A protein surface that mixes carboxylates with hydrophobic side chains asks two things of a binder: it must cover the greasy patches, and it must offer partners to any charged groups it takes out of water. That was the problem at this largely helical site on a Crp/Fnr family transcriptional regulator from Planococcaceae. The binder was a nanobody, and both chains are numbered sequentially, without an antibody numbering scheme.

Target sequence: MTRRLQVSEKQTTQVGIENVASRIVAFLADYVVDENNHTFVDLPMTRKDLASYLGTTPETSSRKFSALEEQDLIRQHAKNRIEIMDLDELLFSVE

Starting nanobody: DVQLQASGGGSVQAGGSLRLSCVASQNVFSSNLVGWYRQVPGSQRERVALINSRGITYAGSVEGRFTISRDNAKNSIYLQMNNLKPEDSAVYYCRAIQPGFYWGQGTQVTVSS

Modelled complex:
Amino acid sequence: MTRRLQVSEKQTTQVGIENVASRIVAFLADYVVDENNHTFVDLPMTRKDLASYLGTTPETSSRKFSALEEQDLIRQHAKNRIEIMDLDELLFSVE
Amino acid sequence: DVQLQASGGGSVQAGGSLRLSCVASQNVFSSNLVGWYRQVPGSQRERVALINSRGITYAGSVEGRFTISRDNAKNSIYLQMNNLKPEDSAVYYCRAIQPGFYWGQGTQVTVSS
């Protein structure tokens, strides 16, 4: 019982984290716009709706965005604007 | 199991043109996140052109010379390369990013001065 639950939770967590990060990055790449030497995404939905769309919780989504920002891959701005520091580096980070 | 097959590479003199094709074994190019990358030995792959939900973006070094297009009926994307320069020499890869990350096998483009 306990061993099976621990393995299942670990595998689910690892798959979920990798899948969530990949889904976030793919979503950003799908909506990115280049303007005046800046690459950005204006999120077309609320953070809550984005998390639901990506099949995750708002808390998990928020942590993933923060992790990307700590790696200098993105920068989060007001009004749900996400600046992409280097699109290709971002895409390769989730391989 | 998705396979992407790139073709159309070859050798050409500077100023010449080539047209690359990439055909998919499944309908993966109907999504909006598809494109072409290239790689010079010893370097990371670089994005050449990408179609996404907001339109088409090109690397600055190829803008105005290269044109990406898509034919969903043939499960294919293309790269028309005009006014080729020696610095365009690379292995070119097609890519589909949704629902997963897929790469084609590369096709070599060699531009001699």

All structures and binding effects described here came from computation, not experiment. In the starting model, the nanobody's CDR2 lay against target residues A29 to V33, its framework met target L87, D88 and F92, and its CDR3 reached target L91 and V94. Each step made one or two substitutions in the parent, meaning the best design up to that point.

## Step 1: L33Y

Binder L33, in CDR1, rested against target A26, A29 and D30. As I read the prediction, L33Y was a gain for binding, and the variant became the parent. The tyrosine touched target A29 and L91, while binder S53, I97 and F101 picked up target Y31, A26 and S22, respectively. The benefit may have come from the ring reaching a hydrophobic neighbor, or from these adjustments around it.

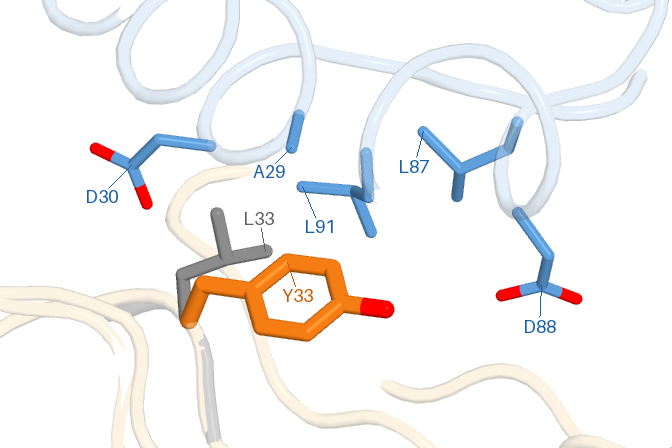
L33Y near target A29, D30 and L91, with the old binder laid onto the new pose; in the close-ups, old side chains are gray, new ones orange and target residues blue. Each close-up shows one of several predicted models, with close polar atoms joined by dashes; only those that persist from model to model count as bonds in the text.

## Step 2: N32S/Y102E

Binder N32, in CDR1, hydrogen-bonded to target D30, while Y102, in CDR3, only grazed target T13. All told, the N32S/Y102E variant was predicted to bind far more weakly and was dropped. The nanobody shifted, S32 hardly reached D30, and E102 found no lasting partner. Losing the hydrogen bond and adding negative charge near an acidic site were both plausible costs, but the pair could not be separated.

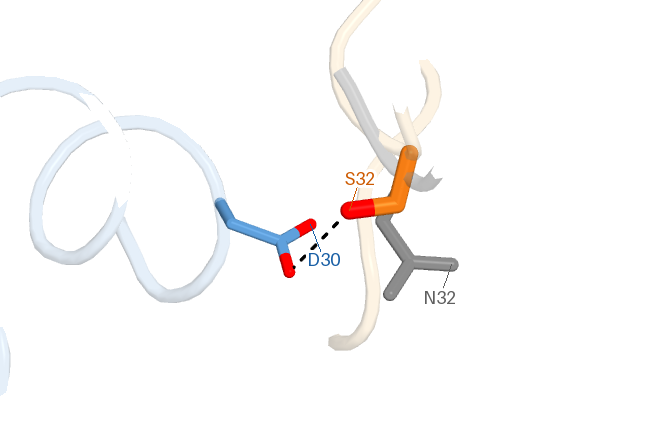
N32S beside target D30.

## Step 3: N52Y

Binder N52, in CDR2, lay against target D30 and hydrogen-bonded to the backbone of A29, D30 and V32. Set against the parent, N52Y was far inferior in predicted binding. The model could no longer place the nanobody with confidence. A compact amide can both donate and accept hydrogen bonds at close range, and a bulky ring probably could not reproduce that fit.

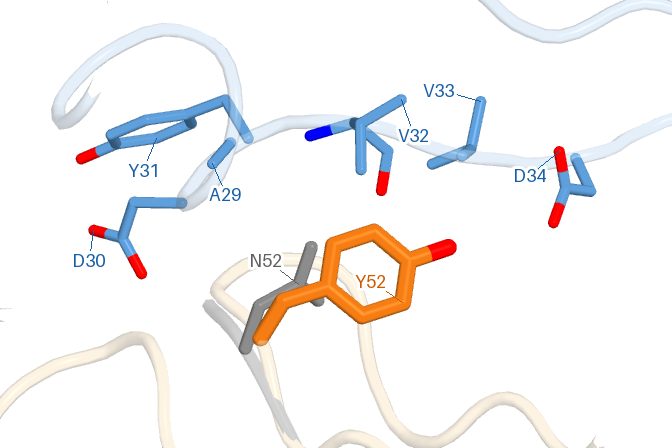
N52Y near target A29, D30 and V32, with the variant laid onto the earlier design's pose.

## Step 4: Y33F/R95L

Binder Y33 contacted target A29 and L91, and binder R95, in CDR3, formed a salt bridge with target E95. The prediction flagged Y33F/R95L for a possible large loss of affinity, so the parent stayed. F33 kept the tyrosine's partners and binder F101 gained target L91, but L95 made no stable contact and the nanobody moved. The broken salt bridge was the likelier cause, although the missing hydroxyl could also have mattered.

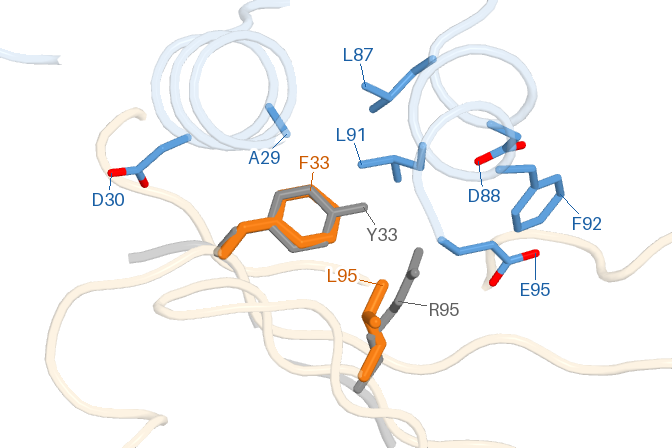
Y33F/R95L with target A29, L91 and E95.

## Step 5: Y33A

This substitution cut back the binder ring that touched target A29 and L91. To my eye, Y33A was a non-event for predicted binding, and the tyrosine was kept. A33 only brushed target A29 and D30, and the nanobody settled differently. Binder P99 gained target S22, R23 and A26, while I97 lost A26 and F101 lost S22 and V94. The ring appeared dispensable, perhaps because the new contacts offset the lost ones.

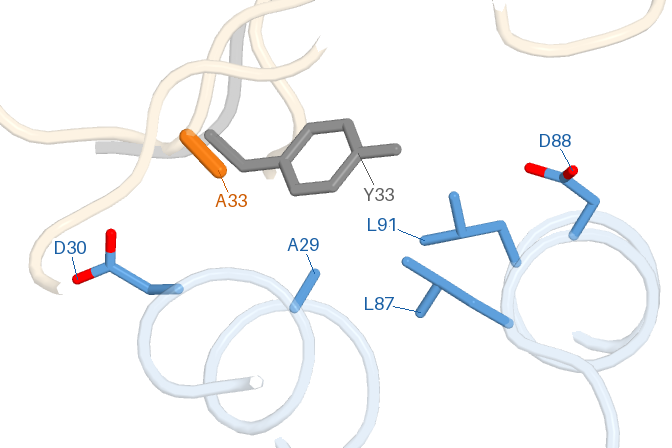
Y33A near target A29, D30 and L91.

## Step 6: F101S

Binder F101, in CDR3, lay against target S22, V94 and E95. Overall, the F101S variant was expected to bind far more weakly and was discarded. No reliable arrangement of the complex emerged. Serine is small and polar, so it presumably could not replace the broad surface that the ring laid over this patch.

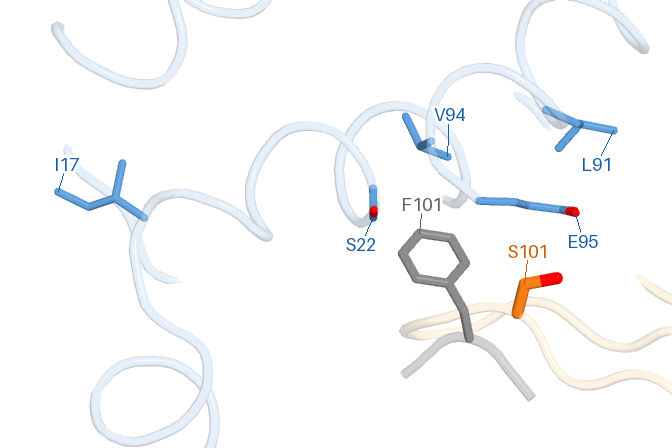
F101S near target S22, V94 and E95.

## Step 7: Y102L

Binder Y102 made only glancing contact with target T13. When Y102L was compared with the parent, their predicted binding was essentially indistinguishable, and the parent was retained. The leucine had no persistent contact with the target, which suggested that neither the aromatic ring nor its hydroxyl was needed here.

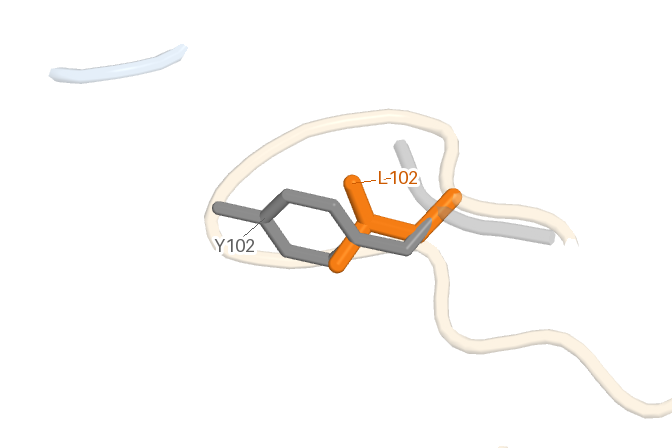
Y102L, with the old binder laid onto the new pose and no target residue close enough to draw.

## Step 8: Y102A

The same binder tyrosine, at the fringe near target T13, was next reduced to alanine. Y102A drew a flag for a possible steep fall in computed affinity and was set aside. A102 held no target contact, the nanobody changed position, and binder R47 and F101 lost their packing against target D88 and E95, respectively. Since leucine had been tolerated, hydrophobic bulk here may have supported CDR3 itself, which would also fit the result for the E102 pair.

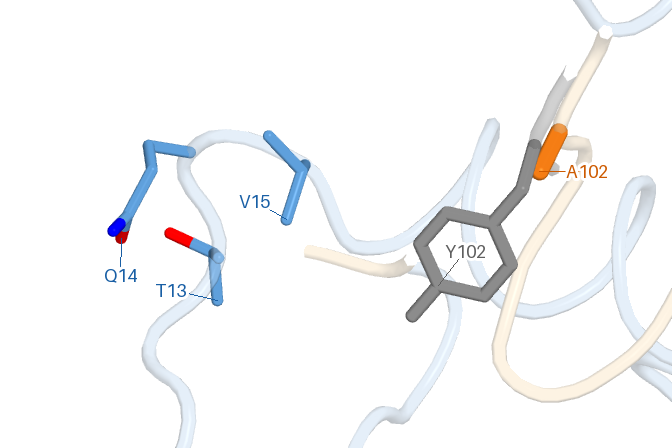
Y102A near target T13, Q14 and V15.

## Step 9: N52T

Threonine replaced the binder amide that bonded to the backbone of target A29, D30 and V32. The way I see the prediction, N52T was a heavy loss for binding, and N52 stayed. The variant had no dependable binding pose. Being small and polar was evidently not enough, probably because a hydroxyl on a shorter, branched side chain could not span the same backbone groups.

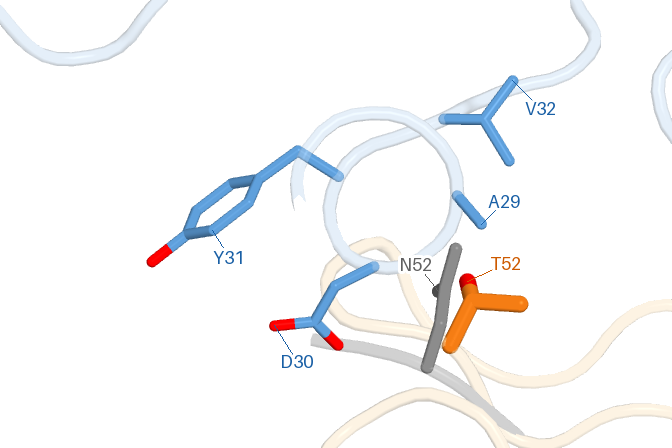
N52T near target A29, D30 and V32, with the variant laid onto the earlier design's pose.

## Step 10: N52M

Methionine was tried in place of the same binder asparagine, against target D30 and the surrounding backbone. On balance, the N52M variant was modelled to bind far more weakly and was not kept. Its placement was again uncertain. Methionine is flexible but has no hydrogen-bond donor in its side chain, reinforcing the inference that this position depended on the amide.

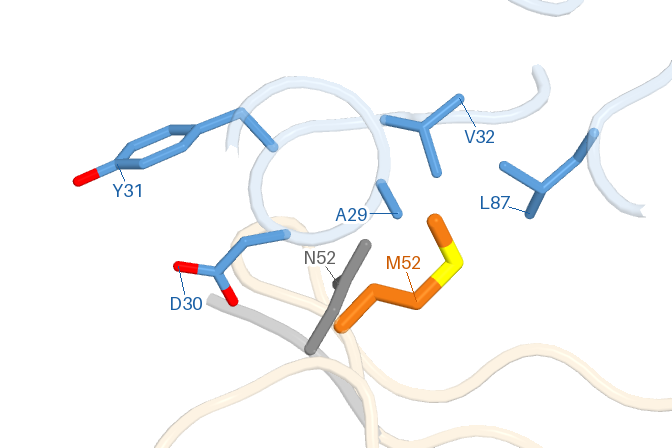
N52M near target A29, D30 and V32, with the variant laid onto the earlier design's pose.

## Step 11: R54Y/F101Y

Binder R54, in CDR2, leaned on target Y31 and V33, while F101 covered target S22, V94 and E95. Measured against the parent in the model, R54Y/F101Y was far inferior in predicted binding and was dropped. Yet both tyrosines kept the old partners, and Y101 added contact with target A26 and hydrogen bonds to the backbone of S22 and A26. The contacts did not explain the loss. Removing a positive charge or burying a hydroxyl might have cost more than the new bonds returned.

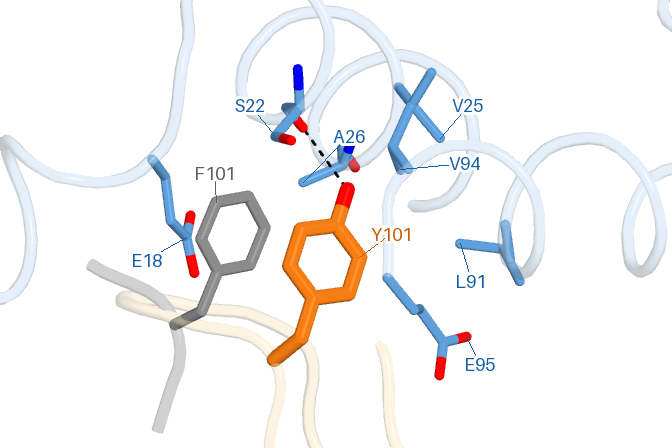
F101Y with target S22, A26, V94 and E95.

## Step 12: R95V

Binder R95, the salt-bridge partner of target E95, was now changed alone. The flag on R95V was a possible large drop in predicted affinity, and the arginine was retained. The complex could not be modelled with confidence. Valine has neither the reach nor the charge to meet the glutamate, so this result supported the suspicion raised in step 4.

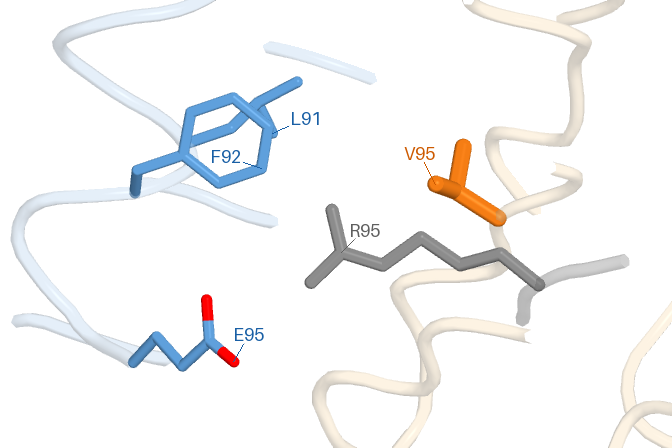
R95V near target L91, F92 and E95.

## Step 13: R95N/P99F

Binder R95 paired with target E95, and P99, also in CDR3, skimmed target I17. By my reading, R95N/P99F was a major loss for predicted binding, leaving the parent in place. N95 just reached target L91, and F99 found no stable partner. As the nanobody moved, its F101 gained target A26, but R47 lost packing with D88 and I97 with L91. A neutral amide probably could not stand in for arginine, though the proline change may have contributed.

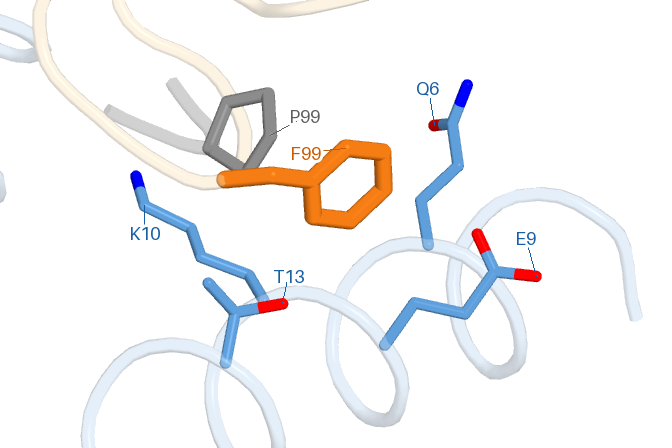
P99F near target Q6, E9, K10 and T13, with the old binder laid onto the new pose.

## Step 14: Y33R

Arginine replaced binder Y33, which sat against target A29 and L91. All told, the Y33R variant was predicted to bind far more weakly and was discarded. It yielded no trustworthy pose. Although target D30 and D88 were nearby, the immediate partners of this position were nonpolar, and a long, charged side chain may have been hard to bury between them.

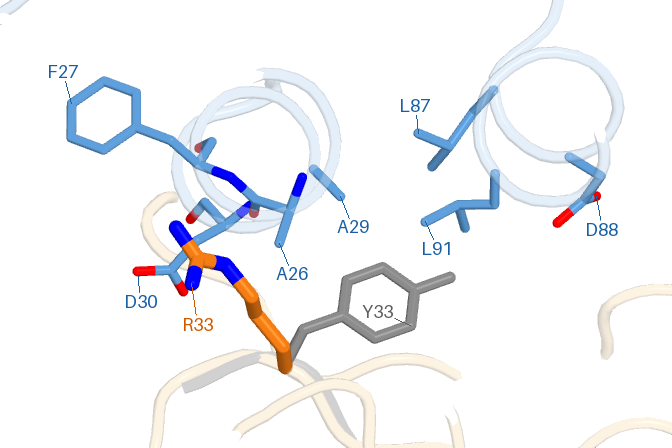
Y33R near target A29, D30, D88 and L91, with the variant laid onto the earlier design's pose.

## Step 15: Q98A/P99G

In the binder's CDR3, Q98 lightly touched target A26, and P99 lightly touched I17. Set beside the parent, Q98A/P99G was superior in predicted binding and became the new parent. Neither new residue held a contact with the target, so direct interactions did not explain the gain. A trimmed side chain and a freer backbone may have let the loop sit more comfortably, but neither substitution was tested alone.

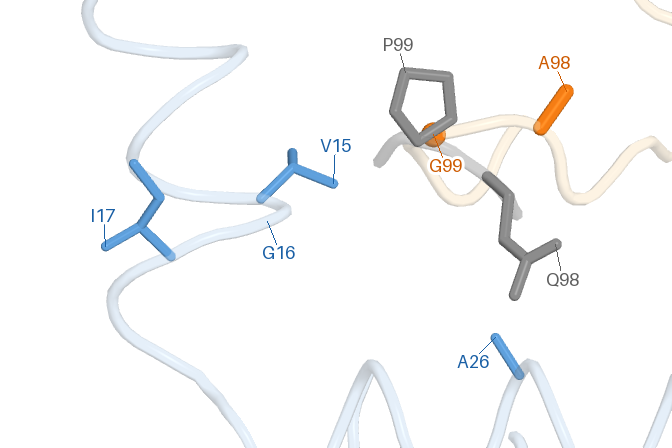
Q98A/P99G near target I17 and A26.

## Step 16: Y33H/N52G

In the new parent, binder Y33 still met target A29 and L91, and N52 still bonded to the backbone of A29, D30 and V32. Y33H/N52G was flagged for a possible severe loss of predicted affinity and was not carried forward. No convincing pose was found. Removal of the amide could have been enough, given the other substitutions at position 52, so the effect of histidine remained unknown.

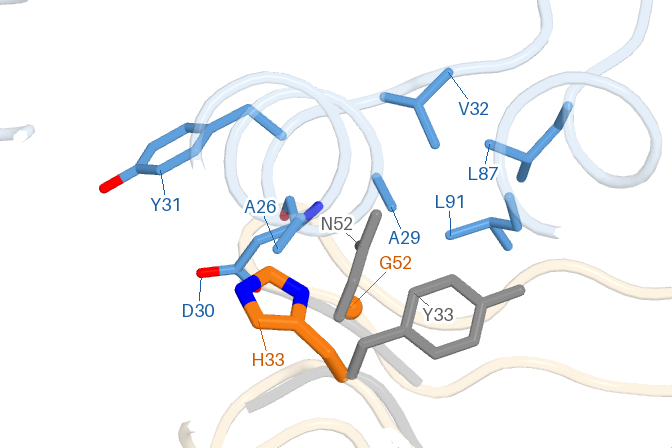
Y33H/N52G near target A29, D30, V32 and L91, with the variant laid onto the earlier design's pose.

## Step 17: Y33L

This substitution restored the binder's original leucine where tyrosine touched target A29 and L91. As I see it, Y33L was a loss for predicted binding, and the tyrosine stayed. L33 kept only A29, while binder R95 took up contact with target L91. The result agreed with step 1, but since alanine had been tolerated, leucine's shape seemed a likelier problem than its smaller size.

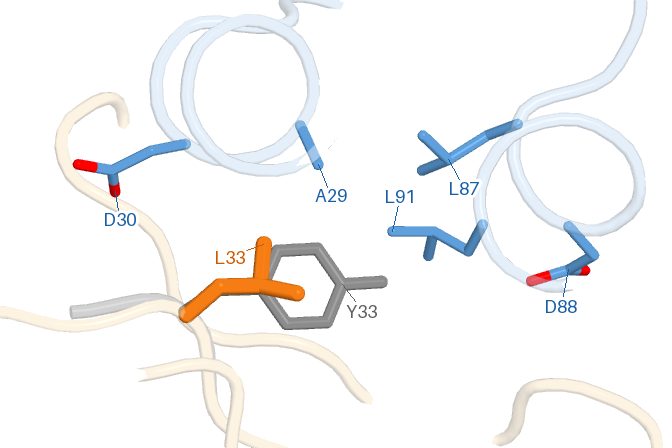
Y33L with target A29, D30 and L91.

## Step 18: V34M

Binder V34, in CDR1, had no regular contact with the target. Taken as a whole, the V34M variant was expected to bind no differently, and valine was kept. Methionine also stayed clear of the target, and binder I97 lost its contact with target L91 at no evident cost. This side chain probably faced away from the interface.

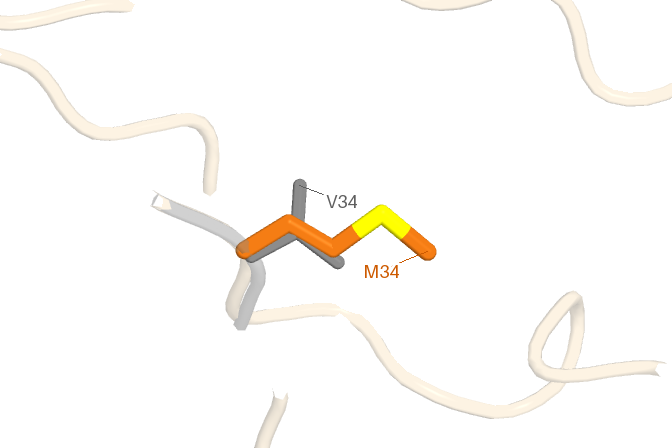
V34M, with no target residue close enough to draw.

## Step 19: Y33V

Valine replaced the binder tyrosine lying against target A29 and L91. Compared with the parent, Y33V was superior in predicted binding and was adopted. Binder V33 rested on target D30 instead, and binder S53 lost its contact with target Y31. These changes did not account for the gain. A compact, branched side chain may have fitted well beside the helix, though size alone could not explain why both valine and tyrosine beat leucine.

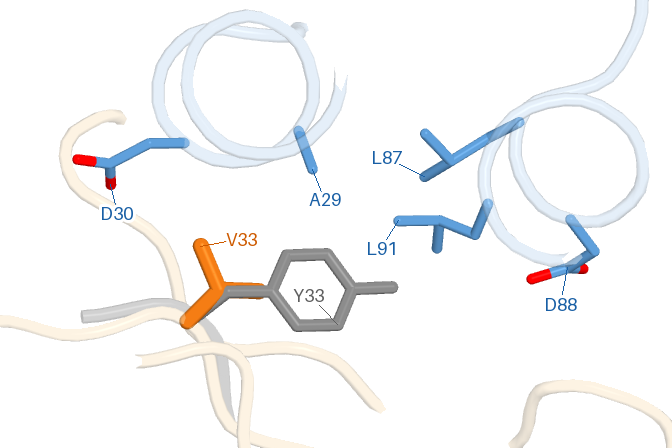
Y33V with target A29, D30 and L91.

## The resulting design and its interface

The best design overall came from step 19 and differed from the start by L33V/Q98A/P99G. Its predicted binding was far better, and its interface was modelled with confidence.

Final nanobody: DVQLQASGGGSVQAGGSLRLSCVASQNVFSSNVVGWYRQVPGSQRERVALINSRGITYAGSVEGRFTISRDNAKNSIYLQMNNLKPEDSAVYYCRAIAGGFYWGQGTQVTVSS

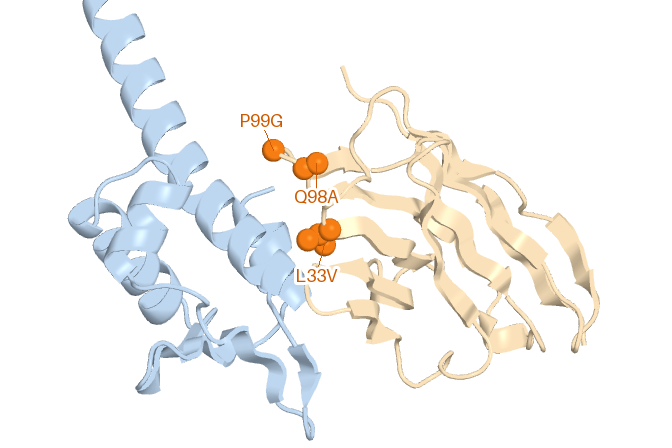
The whole final complex, with the target pale blue, the binder pale orange and the side chains that differ from the start as orange spheres.

The predictions favored a binder that matched the target's polar groups closely. Binder N52 needed its amide for the backbone of target A29, D30 and V32, and position 95 favored a long, positive side chain facing target E95. Binder S53 hydrogen-bonded to target D30, while framework Y37 and R47 engaged target D88, although these residues were never varied.

Hydrophobic cover completed the interface, with binder F101 over target S22 and V94, I97 against A26 and L91, and W103 against F92. At binder position 33, valine was preferred, with tyrosine and alanine workable. The small A98/G99 pair was favored in CDR3, as was a bulky hydrophobic residue at position 102, despite its slight contact with the target.

The predictions argued against replacing binder N52 or R95, shrinking F101 to serine or Y102 to alanine, and putting arginine at position 33. They also discouraged judging a substitution by its contacts alone, since one variant gained hydrogen bonds and fared far worse, while others gave up contacts and improved.